# Mutations in a nanobody against a MafI family immunity protein

The nanobody covered an acidic surface of its target, a MafI family immunity protein from Pseudomonadota. There, helices presented leucine and valine side chains among glutamates, beside a short strand with backbone available for pairing.

Target sequence: MRDPEKIIRAALEELSGCFDDDTEANVRELLSSGEPGVALEVLSSQLVEFDIAVSEKVKKQLVLGARTMEIEIEELQDLKVL

Starting nanobody: EVQLVESGGGLVQAGGSLRLSCAASGFTVSNTFVGWYRQAPGKQRVVVASIFKSGSLLYANSVKGRFTISRDNAKNTVYLQMNSLKPEDTAVYYCARLDLGTRGPTFSWGQGTQVTVSS

Folding the sequences together gives this model.
Amino acid sequence: MRDPEKIIRAALEELSGCFDDDTEANVRELLSSGEPGVALEVLSSQLVEFDIAVSEKVKKQLVLGARTMEIEIEELQDLKVL
Amino acid sequence: EVQLVESGGGLVQAGGSLRLSCAASGFTVSNTFVGWYRQAPGKQRVVVASIFKSGSLLYANSVKGRFTISRDNAKNTVYLQMNSLKPEDTAVYYCARLDLGTRGPTFSWGQGTQVTVSS
Repeated sequence: MRDPEKIIRAALEELSGCFDDDTEANVRELLSSGEPGVALEVLSSQLVEFDIAVSEKVKKQLVLGARTMEIEIEELQDLKVL
Repeated sequence: EVQLVESGGGLVQAGGSLRLSCAASGFTVSNTFVGWYRQAPGKQRVVVASIFKSGSLLYANSVKGRFTISRDNAKNTVYLQMNSLKPEDTAVYYCARLDLGTRGPTFSWGQGTQVTVSS
């Protein structure tokens, strides 16, 4: 079984510098406090809100994170791919 | 002062329905994450459903298709419609707000409402 915190952290590293606000810091703190489900929801929602396209690899990582945690995040399907 | 007040819990037979309400004050539900969590006796509190300021939805797979989270911005209230209830849904249900302020993310919790599903 994969570790959802590590999956999301790896995806976040590839998104370094994509946000102009505190999103990256907030997501990292949520991961550190044991809230990977909420972290993924915040990350995916802000990517869609800011219209940030991600690589196919990053989108697959985020989908894997949600699947690993047995949750469904609606906006994850709306992510744009480069 | 941030307050979340849950209501609508109770005893219901399996297959029945309940609607939980989370009345919020001290913040605007449309500007933040609000979610429902539940804690069964002897278990950890786990996420059931949440709604982000954008309207983005999260559901635990165990409740998807049976539970619906929604919000009424005019009433500053978040709802959890629970259909096709099962005994394993028995728990104290909590409403929570996630604040992403300058001091990092923090949760504010309601006091909880008991839901008991009898077989």

All structures and outcomes here came from prediction, and none from measurement. Residues are numbered sequentially along each chain, without an antibody numbering scheme.

Initially, binder Leu57, Tyr59 and Asn61 made backbone hydrogen bonds with target Glu74, Glu72 and Glu70. Binder Phe33, Ser50 and Leu58 surrounded target Glu41, while CDR3 lay across target Asn26, Glu29 and Leu30. Each design was made from, and compared with, the best binder so far, called the template. Mutations were carried forward only where stated.

## Serine 50 to histidine and proline 105 to histidine

This pair was predicted to be severely damaging. Ser50 had hydrogen-bonded to target Glu41, and Pro105 had rested against target Glu29 and Leu30. The mutant could not be placed reliably, so crowding by either histidine remained only a possible explanation.

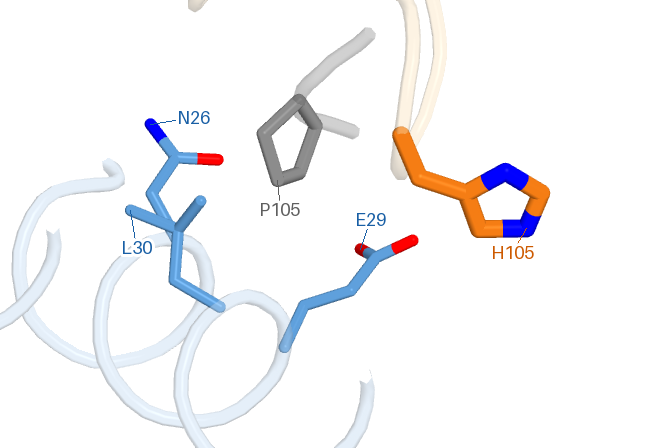
Proline 105 to histidine, overlaid on the template's pose, with the old side chain gray, the new one orange, and target Asn26, Glu29 and Leu30 blue. Here and below, any dashes link polar atoms that lie close in one sampled model; a bond that most other predictions lack is treated as absent in the text.

## Glycine 55 to asparagine and proline 105 to arginine

The design greatly underperformed in silico and yielded no dependable binding mode. Gly55 had made no stable contact, whereas Pro105 had touched target Glu29 and Leu30. A long, charged arginine may have suited that spot poorly, although its effect was not isolated.

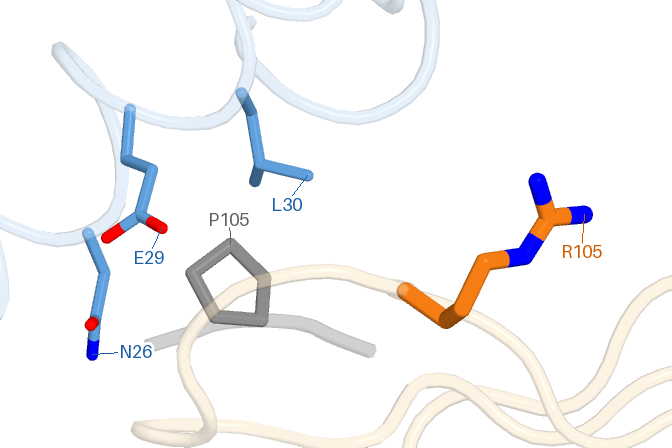
Proline 105 to arginine, superimposed on the template's pose beside target Asn26, Glu29 and Leu30.

## Serine 54 to arginine and leucine 57 to threonine

Predicted affinity was higher, and this design became the template. Ser54 had hydrogen-bonded to target Ser45 and Glu75; arginine bonded to the Ser45 backbone, lay against target Glu49 and formed a salt bridge with Glu75. Thr57 kept leucine's backbone pairing with target Glu74 and added hydrogen bonding to that residue. Both a positive charge and a hydroxyl plausibly suited this acidic patch.

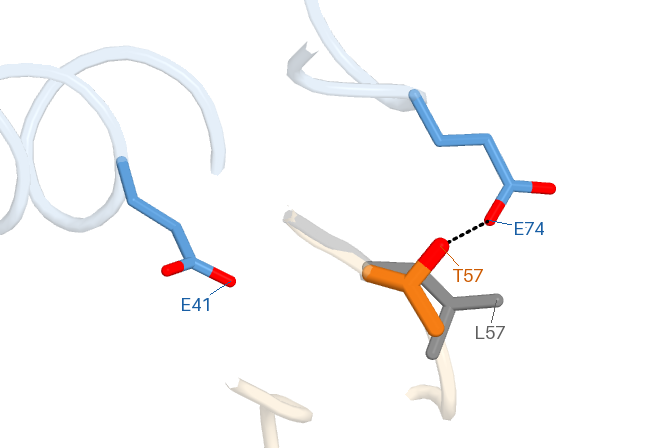
Leucine 57 to threonine, with target Glu41 and Glu74.

## Arginine 103 to glycine and proline 105 to alanine

This design was predicted to bind worse. Arg103 had only grazed target Glu29, and glycine made no lasting contact. Ala105 gave up proline's packing on target Asn26 and Glu29, but stayed against Leu30 and offered Glu29 a backbone hydrogen bond. Lost positive charge or a floppier CDR3 may have outweighed that bond.

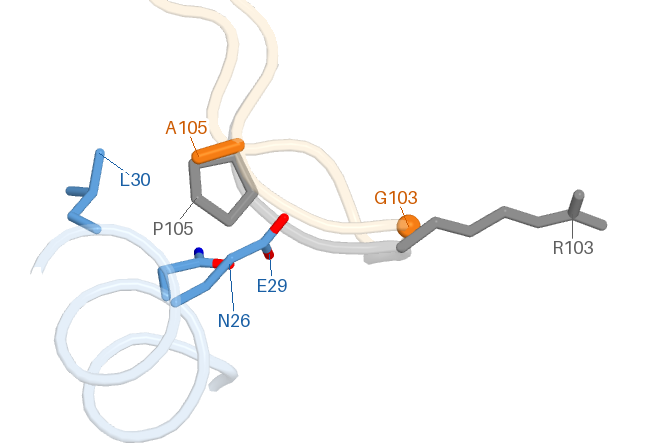
Arginine 103 to glycine and proline 105 to alanine, near target Asn26, Glu29 and Leu30.

## Glycine 55 to aspartate and proline 105 to alanine

The pair outperformed the template in silico and was carried forward. Ala105 again bonded to target Glu29 through its backbone, which has an amide hydrogen that proline lacks. Asp55, like glycine, only skimmed target Glu74, but nearby binder Lys53 and Arg54 gained hydrogen bonds to target Gln46 and Ser45. Because the preceding design also carried Ala105, the difference between them lay in adding Asp55, keeping Arg103, or both.

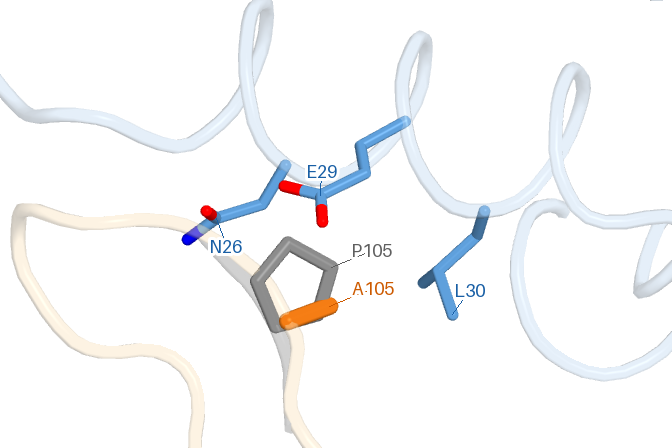
Proline 105 to alanine, with target Asn26, Glu29 and Leu30.

## Arginine 54 to leucine and threonine 57 to glycine

Predicted affinity fell sharply. Leu54 touched target Val48 but could not replace arginine's hydrogen bonds to target Ser45 or salt bridges to Glu49 and Glu75. Gly57 lost the pairing with target Glu74, perhaps because glycine supports strands poorly. Binder Ser50 and Lys53 also lost their hydrogen bonds, suggesting a general loosening of CDR2.

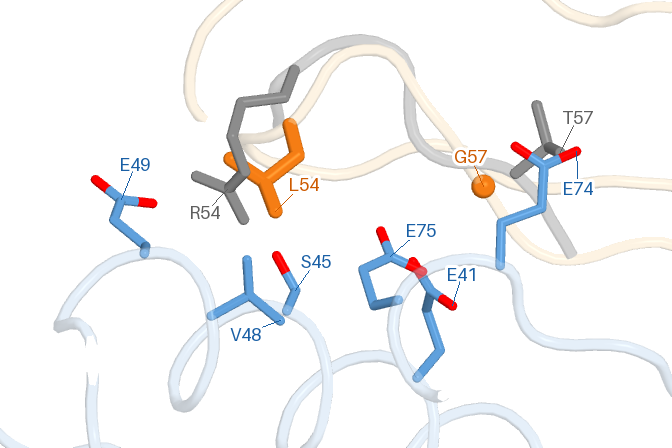
Arginine 54 to leucine and threonine 57 to glycine, with target Ser45, Val48, Glu49, Glu74 and Glu75.

## Isoleucine 51 to arginine and threonine 102 to tyrosine

Much worse binding was predicted. Position 51 stayed at the margin of target Glu41, and Tyr102 largely lost threonine's contact with target Asp22. Despite new contacts from binder Tyr37 and Phe52, Phe33 no longer packed against Glu41, and Arg54 stopped bonding to target Ser45. The harm may therefore have been indirect.

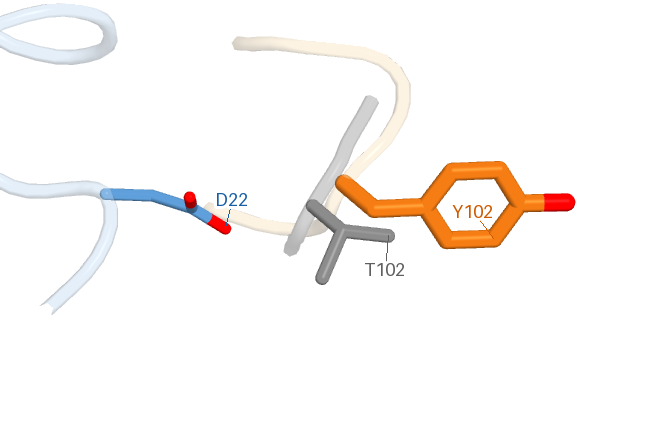
Threonine 102 to tyrosine, beside target Asp22.

## Serine 50 to threonine and glycine 101 to methionine

In silico, this design underperformed by a wide margin. Thr50 retained a hydroxyl but lost serine's bond to target Glu41, possibly because its extra methyl altered the fit. Met101 lost glycine's faint contacts with target Asp22 and Asn26, and binder Ala105 no longer bonded to target Glu29.

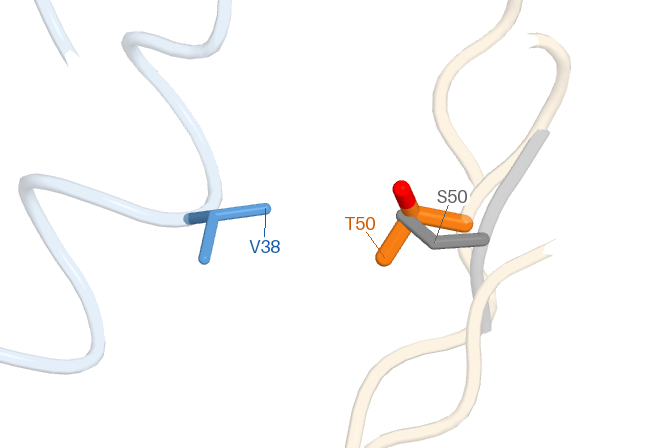
Serine 50 to threonine near target Val38, with the old binder overlaid on the new pose.

## Lysine 53 to isoleucine and leucine 58 to arginine

These mutations were predicted to be highly damaging, and no trustworthy pose emerged. Isoleucine could not reproduce lysine's hydrogen bond to target Gln46. Leu58 had nestled among target Glu41, Ile71 and Ile73, a partly nonpolar site that may have accommodated arginine poorly despite the surrounding glutamates.

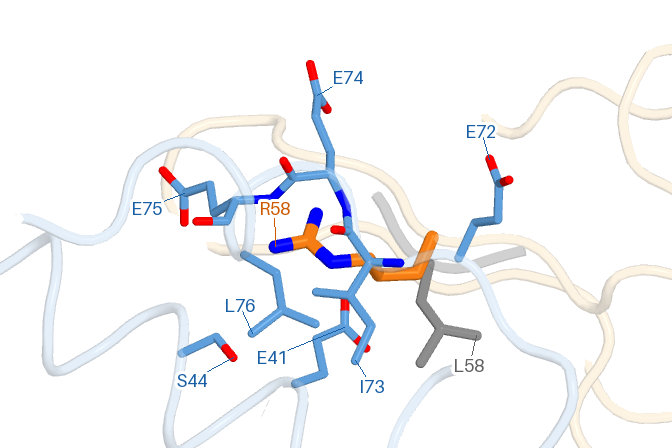
Leucine 58 to arginine, placed on the template's pose near target Glu41, Ser44, Ile73 and Glu75.

## Phenylalanine 33 to tryptophan and threonine 102 to serine

The combination was predicted to be strongly advantageous and became the template. Trp33 preserved phenylalanine's packing against target Val38 and Glu41 and added a hydrogen bond to Glu41, as its indole NH allows. Ser102 exchanged packing on target Asp22 for a backbone hydrogen bond. In the binder framework, Tyr37 gained packing and a hydrogen bond with target Glu35, while binder Phe107 lost contact with Val38.

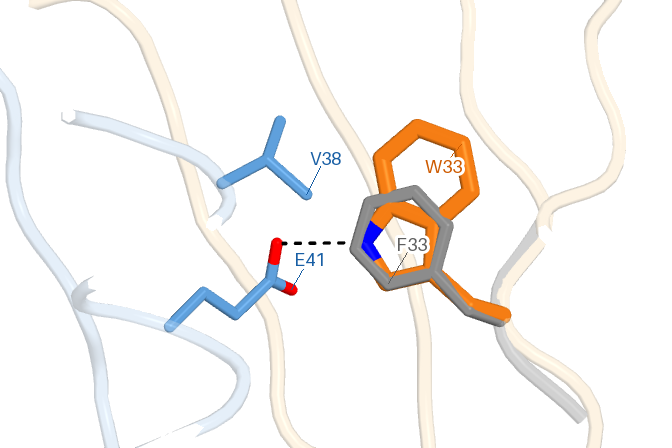
Phenylalanine 33 to tryptophan, with target Val38 and Glu41.

## Serine 56 to glutamate and leucine 58 to tyrosine

Predicted affinity was far lower. Ser56 had bonded to the backbone of target Glu75; glutamate reached target Ser45 but brought a negative charge close to Glu75. Tyr58 kept leucine's packing partners, yet binder Thr57 lost its backbone bonds to target Glu74. Repulsion, added bulk or both may have pried the strands apart.

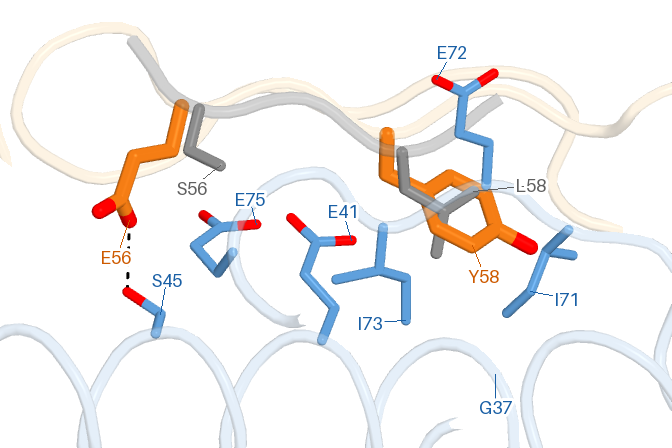
Serine 56 to glutamate and leucine 58 to tyrosine, with target Glu41, Ser45, Ile71, Ile73 and Glu75.

## Serine 50 to arginine and glycine 104 to leucine

The design was predicted to bind far worse. Ser50 had bonded to target Glu41, and Gly104 had lightly brushed target Asn26 and Glu29. Both replacements were much larger, but the modelled complex was too uncertain to establish a cause.

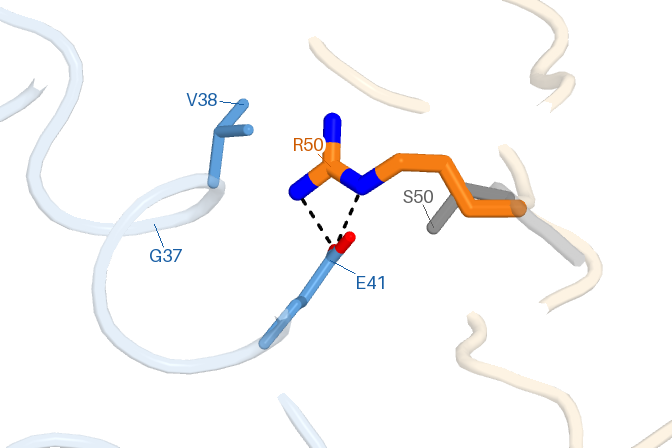
Serine 50 to arginine, near target Gly37, Val38 and Glu41.

## Serine 50 to arginine and tyrosine 59 to phenylalanine

This pair underperformed heavily in silico. Arg50 replaced serine's hydrogen bond with a salt bridge to target Glu41 and also contacted target Gly37 and Val38. However, binder Trp33 shifted from Val38 to target Val42, and binder Tyr37 lost target Glu35. Phe59 preserved the backbone pairing with target Glu72, so arginine's bulk seemed the likelier problem, despite its complementary charge.

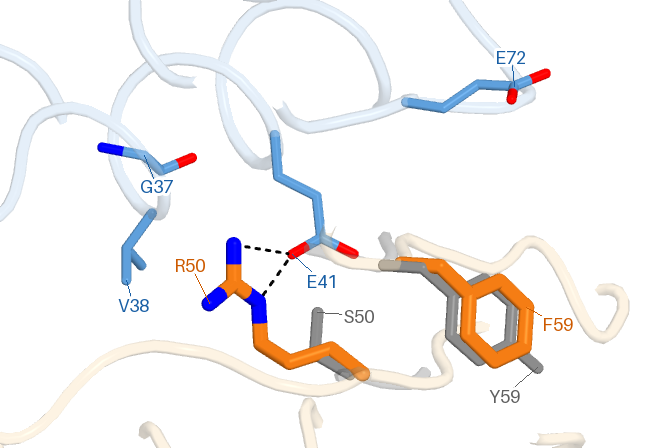
Serine 50 to arginine and tyrosine 59 to phenylalanine, with target Gly37, Val38, Glu41 and Glu72.

## Phenylalanine 52 to leucine and lysine 53 to glycine

A large drop in predicted affinity followed. Leu52 still met target Val42 and Ser45, but Gly53 lost lysine's bond to target Gln46, and binder Arg54 lost its bonds to Ser45. Smaller side chains may have left this loop less well supported.

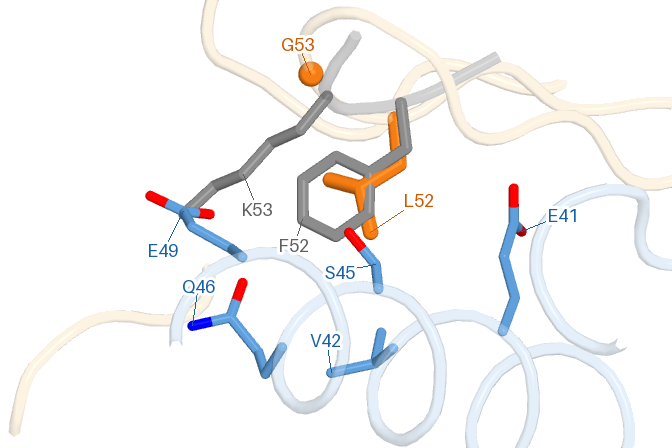
Phenylalanine 52 to leucine and lysine 53 to glycine, with target Val42, Ser45 and Gln46.

## Arginine 54 to phenylalanine and leucine 98 to tyrosine

The prediction marked these mutations as very damaging and gave no reliable placement. Phenylalanine could not supply arginine's polar links to target Ser45, Glu49 and Glu75. Tyrosine may also have been too large where Leu98 had met target Leu30.

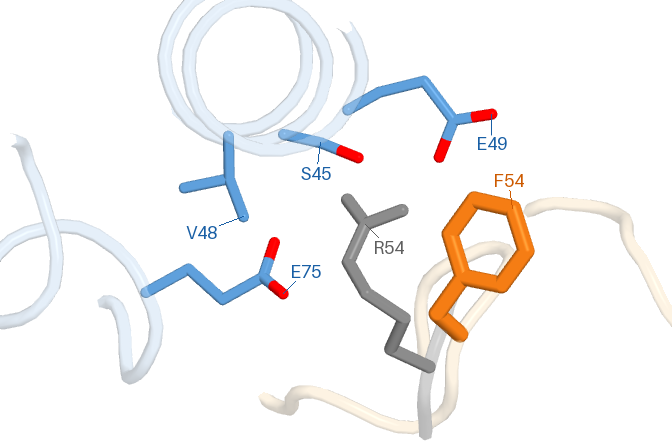
Arginine 54 to phenylalanine, overlaid on the template's pose with target Ser45, Val48, Glu49 and Glu75.

## Asparagine 31 to aspartate and arginine 54 to serine

Binding was predicted to be much worse, and the nanobody adopted a different pose. Position 31 made no persistent contact before or after. Ser54 lay by target Glu72 and Glu74, away from arginine's former partners. Losing a positive charge while adding a negative one probably disfavored this acidic surface.

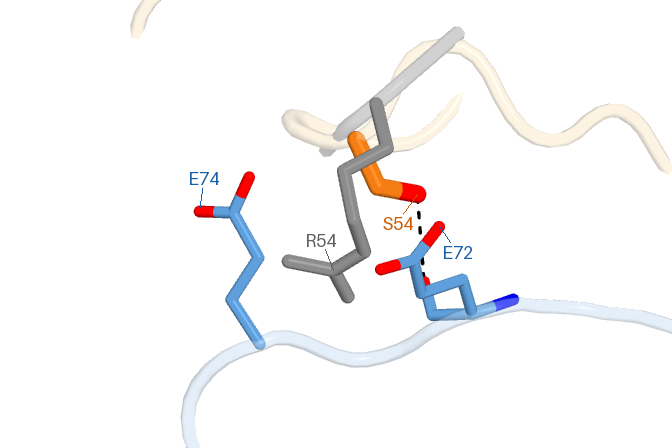
Arginine 54 to serine near target Glu72 and Glu74, with the old binder superimposed on the new pose.

## Serine 102 to threonine and alanine 105 to proline

These reversions were predicted to be tolerated, with essentially no change, and the template was retained. Backbone bonds to target Asp22 and Glu29 disappeared, but Pro105 regained packing on target Asn26 and Glu29, and binder Leu100 gained a backbone bond to Asn26. This apparently even trade suggested that Trp33 had contributed more than Ser102 to their joint gain.

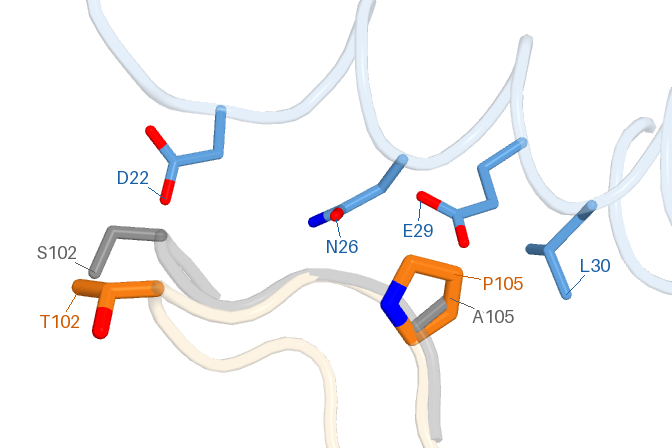
Serine 102 to threonine and alanine 105 to proline, with target Asp22, Asn26, Glu29 and Leu30.

## The resulting nanobody and the target's preferences

The best design was the one that introduced Trp33 and Ser102 while retaining Arg54, Asp55, Thr57 and Ala105. It was predicted to bind far better than the starting nanobody, with a confidently modelled interface.

Final sequence: EVQLVESGGGLVQAGGSLRLSCAASGFTVSNTWVGWYRQAPGKQRVVVASIFKRDSTLYANSVKGRFTISRDNAKNTVYLQMNSLKPEDTAVYYCARLDLGSRGATFSWGQGTQVTVSS

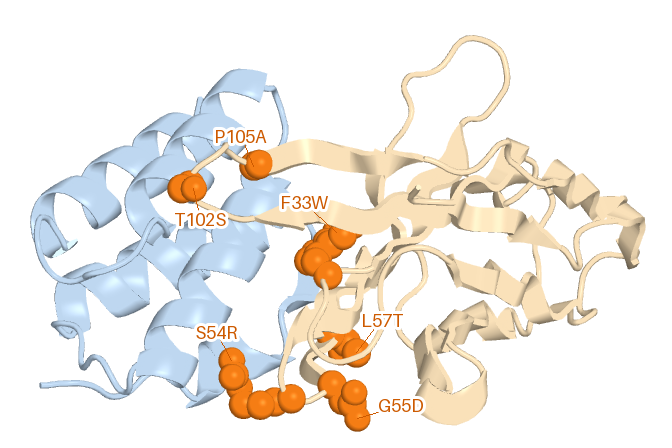
The final complex, with the target pale blue, the binder pale orange and side chains that differ from the start as orange spheres.

Because mutations came in pairs, preferences at single positions remained inferences. The predictions favored backbone pairing from binder Thr57, Tyr59 and Asn61 along target Glu74, Glu72 and Glu70, with a leucine at binder position 58 against target Ile71 and Ile73. Around target Glu41, they favored an aromatic hydrogen-bond donor, Trp33, and a small hydroxyl residue, Ser50. Long, positive side chains at binder positions 53 and 54 suited target Ser45, Gln46, Glu49 and Glu75. Nonpolar binder Phe52, Leu98, Leu100 and Phe107 covered target Val42 and Leu30, while compact residues sufficed at binder positions 102 and 105.

The predictions disfavored designs that enlarged binder Ser50, removed Arg54, put glycine at 53 or 57, or placed bulky residues at 58 or 105. Location appeared to matter as much as charge: binder Asp55 was accepted at the rim, whereas designs with Glu56 beside a target glutamate, or Arg50 within the interface, fared poorly.